# Substitutions in a minibinder against a DUF488 domain-containing protein

The target is a bacterial DUF488 domain-containing protein.

Target sequence: MKIKLKRIYETFSPTDGYRVLVDRLWPRGISKENAHIEEWNKELAPSNELRKWFHHDPKLWKVFSEKYETELKEKGSGKEFLDRNKKQNLITLVYAAKDELHCHPLILKKYLENLILNDKIS

Starting binder sequence: VIELMEKATDESLDEAIRRGLKILKEASPEERDDFQEELSDFVQEELEGYEEIEAALVEFEARMEGASEPTYLIELVNFYRREKRKLQ

Modelled complex:
Amino acid sequence: MKIKLKRIYETFSPTDGYRVLVDRLWPRGISKENAHIEEWNKELAPSNELRKWFHHDPKLWKVFSEKYETELKEKGSGKEFLDRNKKQNLITLVYAAKDELHCHPLILKKYLENLILNDKIS
Amino acid sequence: VIELMEKATDESLDEAIRRGLKILKEASPEERDDFQEELSDFVQEELEGYEEIEAALVEFEARMEGASEPTYLIELVNFYRREKRKLQ
Repeated sequence: MKIKLKRIYETFSPTDGYRVLVDRLWPRGISKENAHIEEWNKELAPSNELRKWFHHDPKLWKVFSEKYETELKEKGSGKEFLDRNKKQNLITLVYAAKDELHCHPLILKKYLENLILNDKIS
Repeated sequence: VIELMEKATDESLDEAIRRGLKILKEASPEERDDFQEELSDFVQEELEGYEEIEAALVEFEARMEGASEPTYLIELVNFYRREKRKLQ
């Protein structure tokens, strides 16, 4: 299983595989038809409280990353998602954020890849 | 603007629109994007957890494809007004 990132405003490709929207909020100007997503999974996004605390501040990125990973672990949402999608060869995490260096899908991708690796070892 | 939307009276929402339009006129492109994101976040959070409203929100956002910033602001506040009344 491979995991990729793609902004929802980038051109859709049939080769994107299983497209999952990982934002809590629906992206502006995108119809359900034009989203081309298989799943909208809000449980993979940061909590509203954490997102508001972060408020797009790059200085908080390290602390945000740690808090977000903790949320994912405590909710078990990453494992639940992977367990439902074991047959998928490619998953594309779709998101709206403009800051490609400080956006939560980077953390989510790494977190999910670690879960996949640990499952293969065990 | 968000404080005016929290009051959720017709008068406070009309004032929120007036102040929001002033912000859109005077702010930098980045400040305008931040303002609209914050406003959309507020509306979606206030209406979160209501399945019928969530479907209406997706349809609303689709209808706003290509909308100007002033049009989006006005329609978003009016969407909030209508959906908030349904929760009472």

All structures and outcomes described here are computed predictions that have not been verified by experiment.

## 1. V58->F

The first trial enlarges V58, a residue in the binder's fourth helix that rests against target W26. The binder carrying V58->F is predicted to match the starting design in binding the target. The phenylalanine keeps that contact and also reaches target K32 and W40, but the wider contact brings no evident benefit. The starting design remains the incumbent, the best design so far.

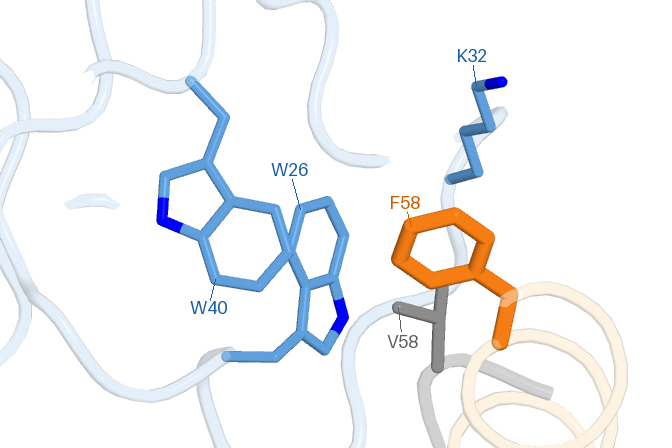
V58->F beside target W26, K32 and W40, with the old side chain in gray, the new one in orange and target residues in blue. Only one of the repeated predictions is pictured each time, with dashes for its possible hydrogen bonds; a bond that most other predictions lack is treated as absent in the text.

## 2. A62->Y

A62->Y replaces a small fourth-helix residue that lies against target S31. Predicted target engagement is reduced relative to the incumbent. The variant has no reliably modelled pose, so its contacts cannot explain the loss.

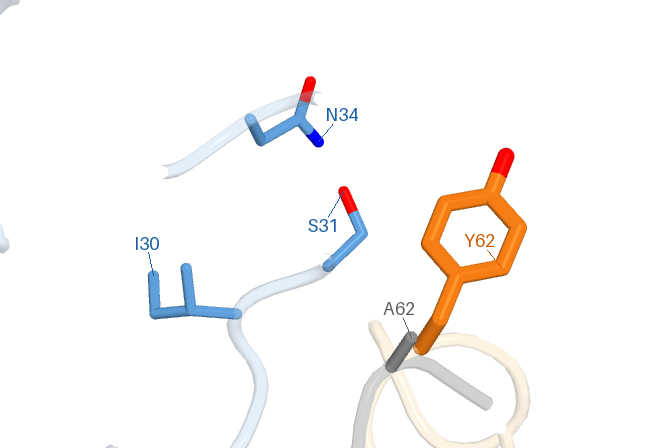
A62->Y with target I30, S31 and N34.

## 3. A62->V

A62->V puts a compact, branched side chain in place of the same alanine beside target S31. This variant is predicted to bind the target worse. Its placement is again uncertain, leaving the cause open, and alanine is retained.

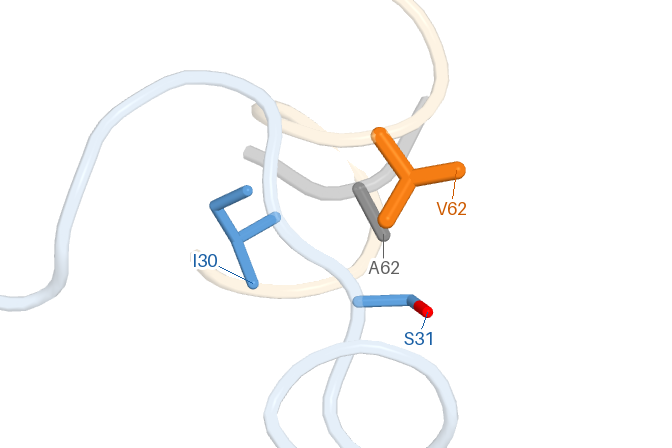
A62->V with target I30 and S31.

## 4. E45->L

E45, in the binder's third helix, forms a salt bridge with target K52. Introducing E45->L leaves predicted affinity essentially unchanged. Leucine settles against target L25 and N48, and this packing may offset the lost charge pair. The incumbent keeps its glutamate.

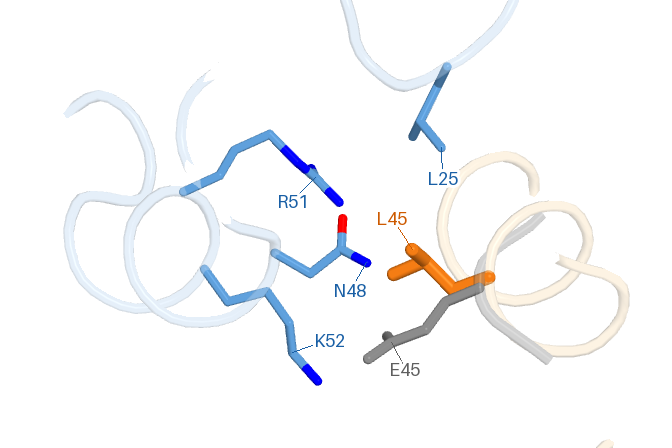
E45->L among target L25, N48, R51 and K52.

## 5. E37->D

E37->D shortens a third-helix side chain that hydrogen-bonds to target H56. The resulting binder is predicted to outperform the incumbent by a wide margin, and the substitution is carried forward.

D37 forms salt bridges with target R28 and K98. Elsewhere, binder D33 gains a backbone hydrogen bond to target R28, binder D34 pairs with target K98, and binder E45 meets target L25. Since the charge is unchanged, the gain probably comes from geometry: one methylene fewer appears to place the carboxylate within reach of both basic residues.

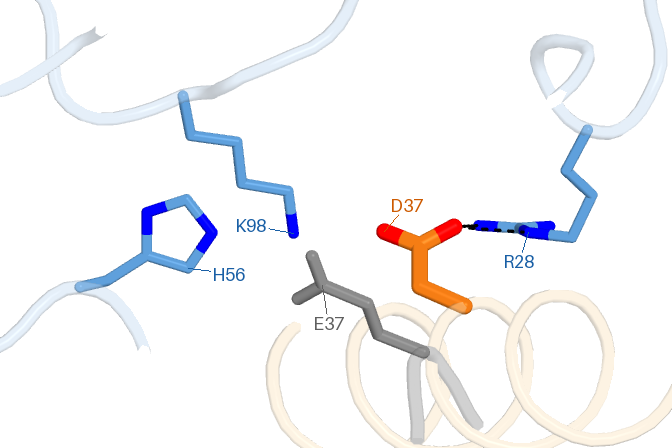
E37->D with target R28, H56 and K98.

## 6. D41->E

D41->E lengthens a third-helix acid that, in the incumbent, touches target L25. Modelled engagement is comparable to the incumbent's, and aspartate stays. Glutamate preserves the packing and adds a salt bridge to target R51, whose value may be cancelled by the cost of ordering a more flexible side chain.

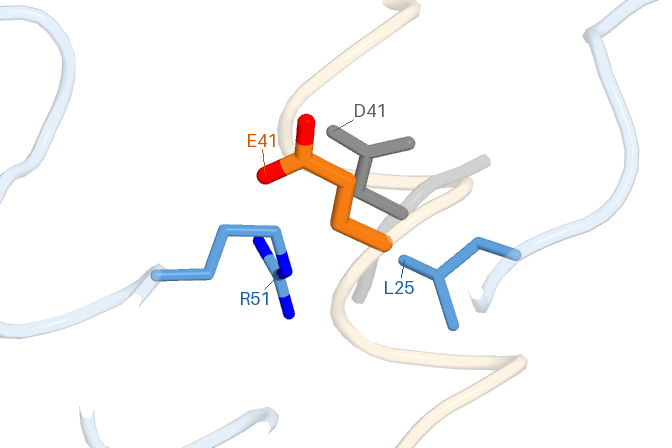
D41->E with target L25 and R51.

## 7. Y72->Q

Y72, in the binder's fifth helix, lies against target R28. The Y72->Q variant is expected to bind far worse. Glutamine hydrogen-bonds to the same arginine, but this seems a poor replacement for an aromatic ring, which offers an arginine a broad, rigid surface.

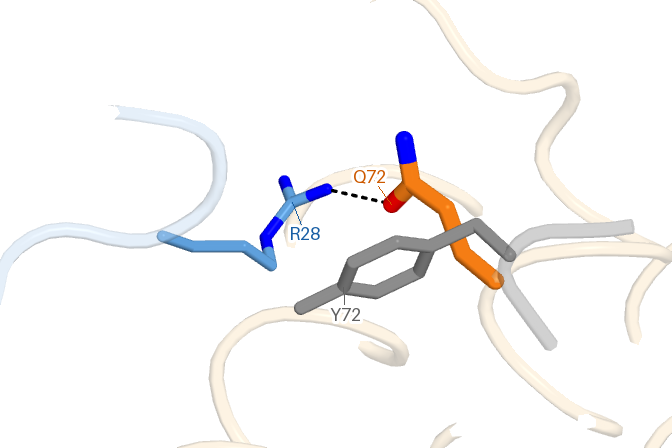
Y72->Q beside target R28.

## 8. D37->S

D37->S removes the binder carboxylate that bridges target R28 and K98. Introducing it sharply decreases predicted affinity. Serine makes no persistent contact with the target, and binder D33 loses its backbone hydrogen bond to target R28. Together with the glutamate comparison, this suggests that the position needs both negative charge and the reach of aspartate.

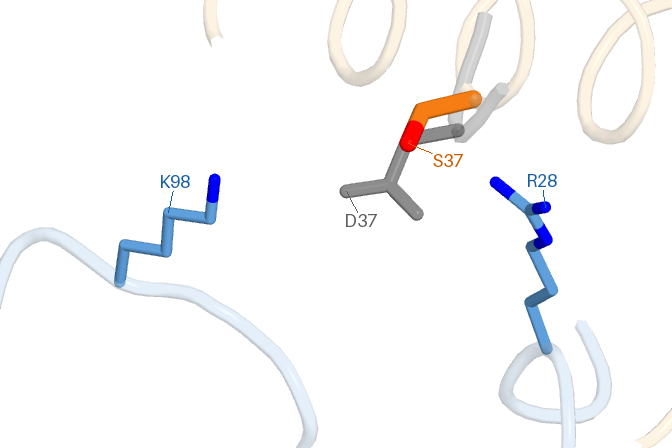
D37->S with target R28 and K98.

## 9. A62->H

A62->H places a polar ring where the binder's alanine touches target S31. This binder is predicted to match the incumbent and is not adopted. Histidine hydrogen-bonds to target E33, but binder E65 comes close to that same acid, and binder E61 stops packing against target R28. These effects may cancel, and the tolerance of histidine argues against a simple size limit here.

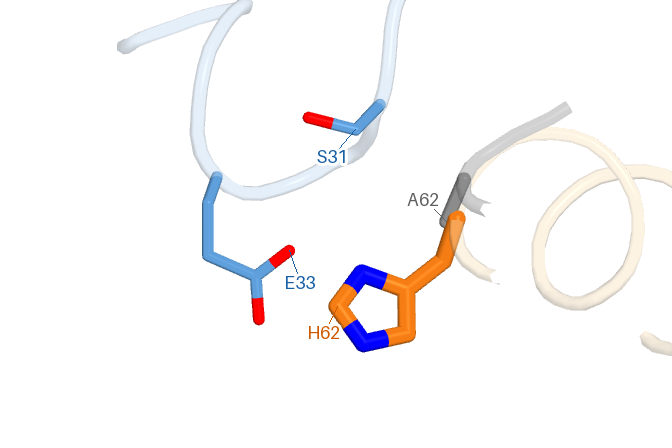
A62->H with target S31 and E33.

## 10. S40->D

S40->D adds an acid to the third helix, where serine sits against target R28. Computed engagement is greatly reduced relative to the incumbent. Aspartate touches target L25 and forms a salt bridge with target R28, yet binder D33 loses its salt bridge and backbone hydrogen bond to that arginine, and binder D34 loses its pairing with target K98. The added acid probably competes with an already favorable charge network.

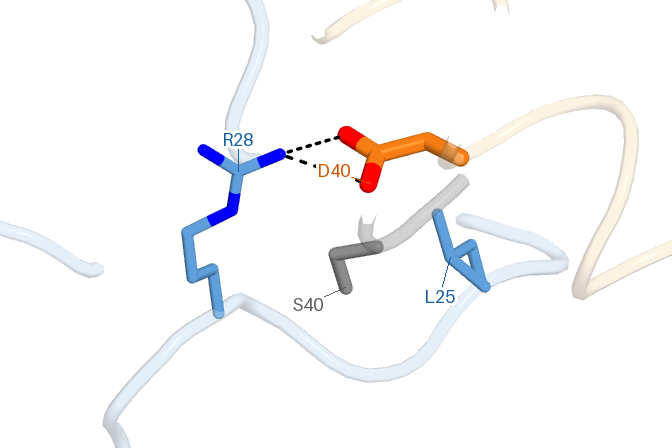
S40->D with target L25 and R28.

## 11. Q36->R

Q36, also in the binder's third helix, leans on target R28. The Q36->R variant is predicted to bind much worse. It puts a positive charge next to the target arginine, making repulsion the likely cause. The backbone hydrogen bond between binder D33 and target R28 disappears, as does the packing of binder E45 against target K52.

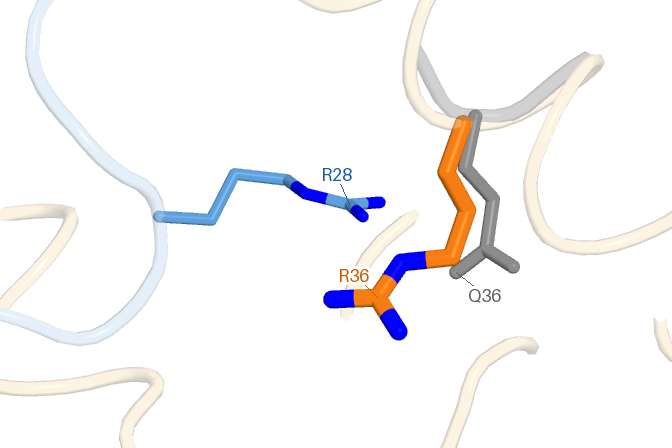
Q36->R beside target R28, with the old binder superimposed on the new pose.

## 12. D34->Y

D34->Y replaces a third-helix acid paired with target K98. Introducing it decreases predicted affinity, so aspartate is kept. Tyrosine hydrogen-bonds to target H55 instead, which apparently does not repay the loss of the salt bridge.

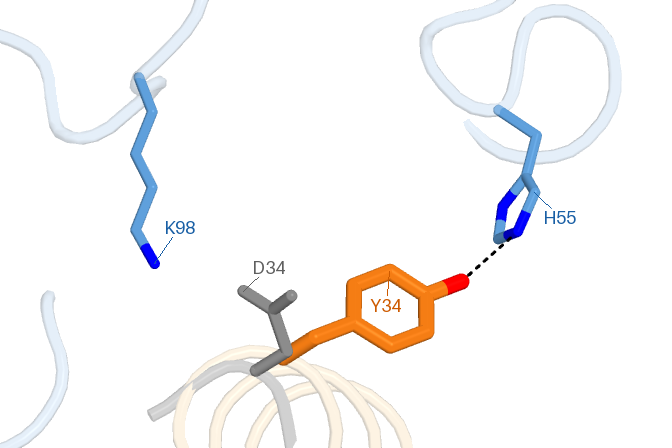
D34->Y with target H55 and K98.

## 13. A62->T

A62->T exchanges the alanine beside target S31 for a small residue bearing a hydroxyl. The binder carrying it is predicted to outperform the incumbent and takes its place.

Threonine keeps the contact with target S31 and adds a hydrogen bond to the backbone of target K32. Valine, similar in shape but nonpolar, fares worse than alanine, which points to the hydroxyl as the useful feature. The comparison is imperfect because the valine variant lacks E37->D.

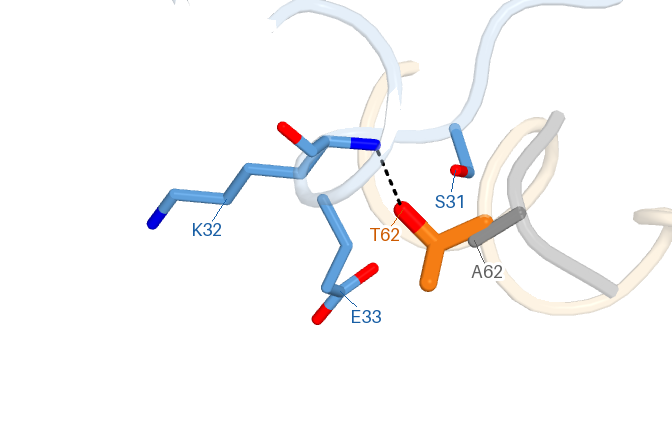
A62->T with target S31, K32 and E33.

## 14. E61->Q

E61->Q neutralizes a fourth-helix residue that contacts target W26 and R28 and hydrogen-bonds to the backbone of target G29. Predicted engagement falls far below the incumbent's. Glutamine retains the W26 and G29 contacts but no longer meets R28. Binder D37 also loses its salt bridge to target K98, and binder E65 its contact with target S31. As the shape hardly changes, the negative charge near target R28 is probably what matters.

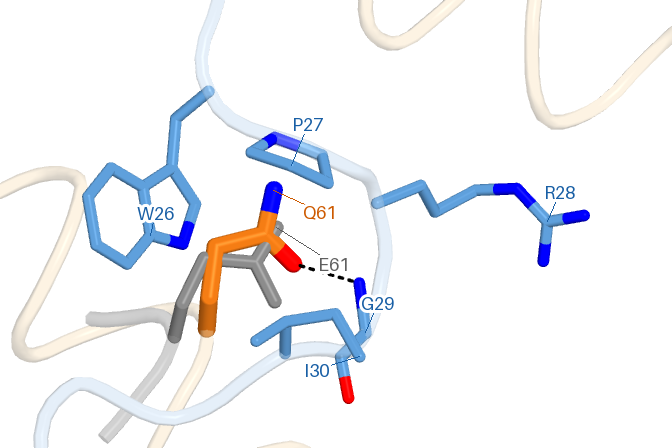
E61->Q with target W26, P27, R28, G29 and I30.

## 15. L57->F

L57, in the binder's fourth helix, only grazes target W26. The L57->F variant is predicted to bind better and becomes the incumbent. Phenylalanine packs against the tryptophan, and this fuller aromatic contact seems to outweigh the loss of contact between binder E65 and target S31.

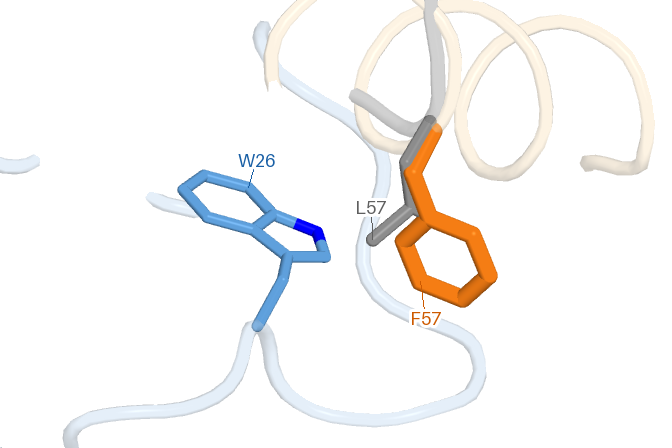
L57->F beside target W26.

## 16. S40->Y

S40->Y puts a large aromatic residue in place of the third-helix serine adjoining target R28. Introducing it lowers predicted affinity, and serine is retained.

Tyrosine lies along target W26, P27 and R28 and hydrogen-bonds to the backbone of the first two. Binder E48 and V58 also gain packing against target R24 and W40, respectively. However, binder D33 and D34 lose their salt bridges to target K98, and binder Q36 leaves target R28. The bulk probably disturbs interactions worth more than those it adds.

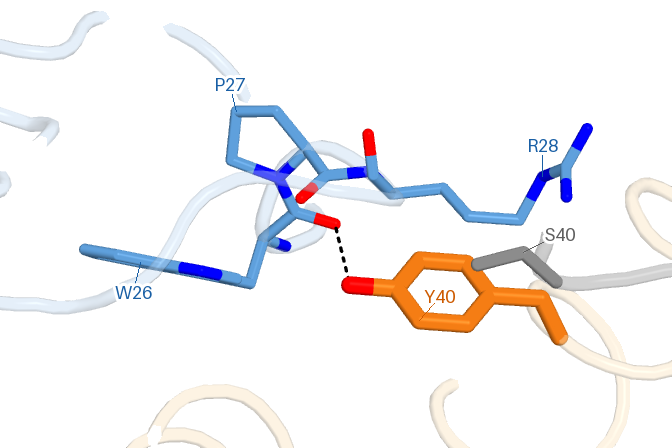
S40->Y with target W26, P27 and R28.

## The best design and what the target favors

The best design carries E37->D, A62->T and L57->F, and is predicted to bind far better than the starting design, with a confidently modelled interface.

Final binder sequence: VIELMEKATDESLDEAIRRGLKILKEASPEERDDFQDELSDFVQEELEGYEEIEAAFVEFETRMEGASEPTYLIELVNFYRREKRKLQ

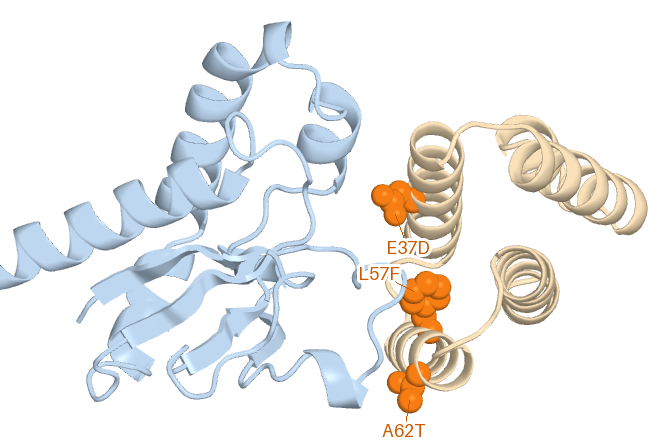
The whole final complex, with the target in pale blue, the binder in pale orange and the side chains that differ from the start as orange spheres.

The predictions favor a precisely arranged acidic patch on the binder's third helix, facing target R28 and K98. Binder D33 and D37 pair with both, and D34 with the lysine. Aspartate is strongly preferred over glutamate or serine at binder position 37. Around target R28, the preferred binder residues are a neutral glutamine at 36, a small serine at 40, a charged glutamate at 61 and an aromatic tyrosine at 72.

On the fourth helix, the predictions favor phenylalanine at 57 against target W26, and threonine at 62, which reaches the backbone of target K32. Binder Q44, E48 and E54 extend the interface to target residues including W26, R24 and K42, respectively, although no trial tests them. Binder positions 41, 45 and 58 tolerate the alternatives tried, without gain.

The predictions disfavor a positive charge at binder position 36, an added acid or bulky ring at 40, valine or tyrosine at 62, and removal of the charge at 34, 37 or 61 or the ring at 72. New contacts appear most useful when they leave the network around target R28 and K98 intact.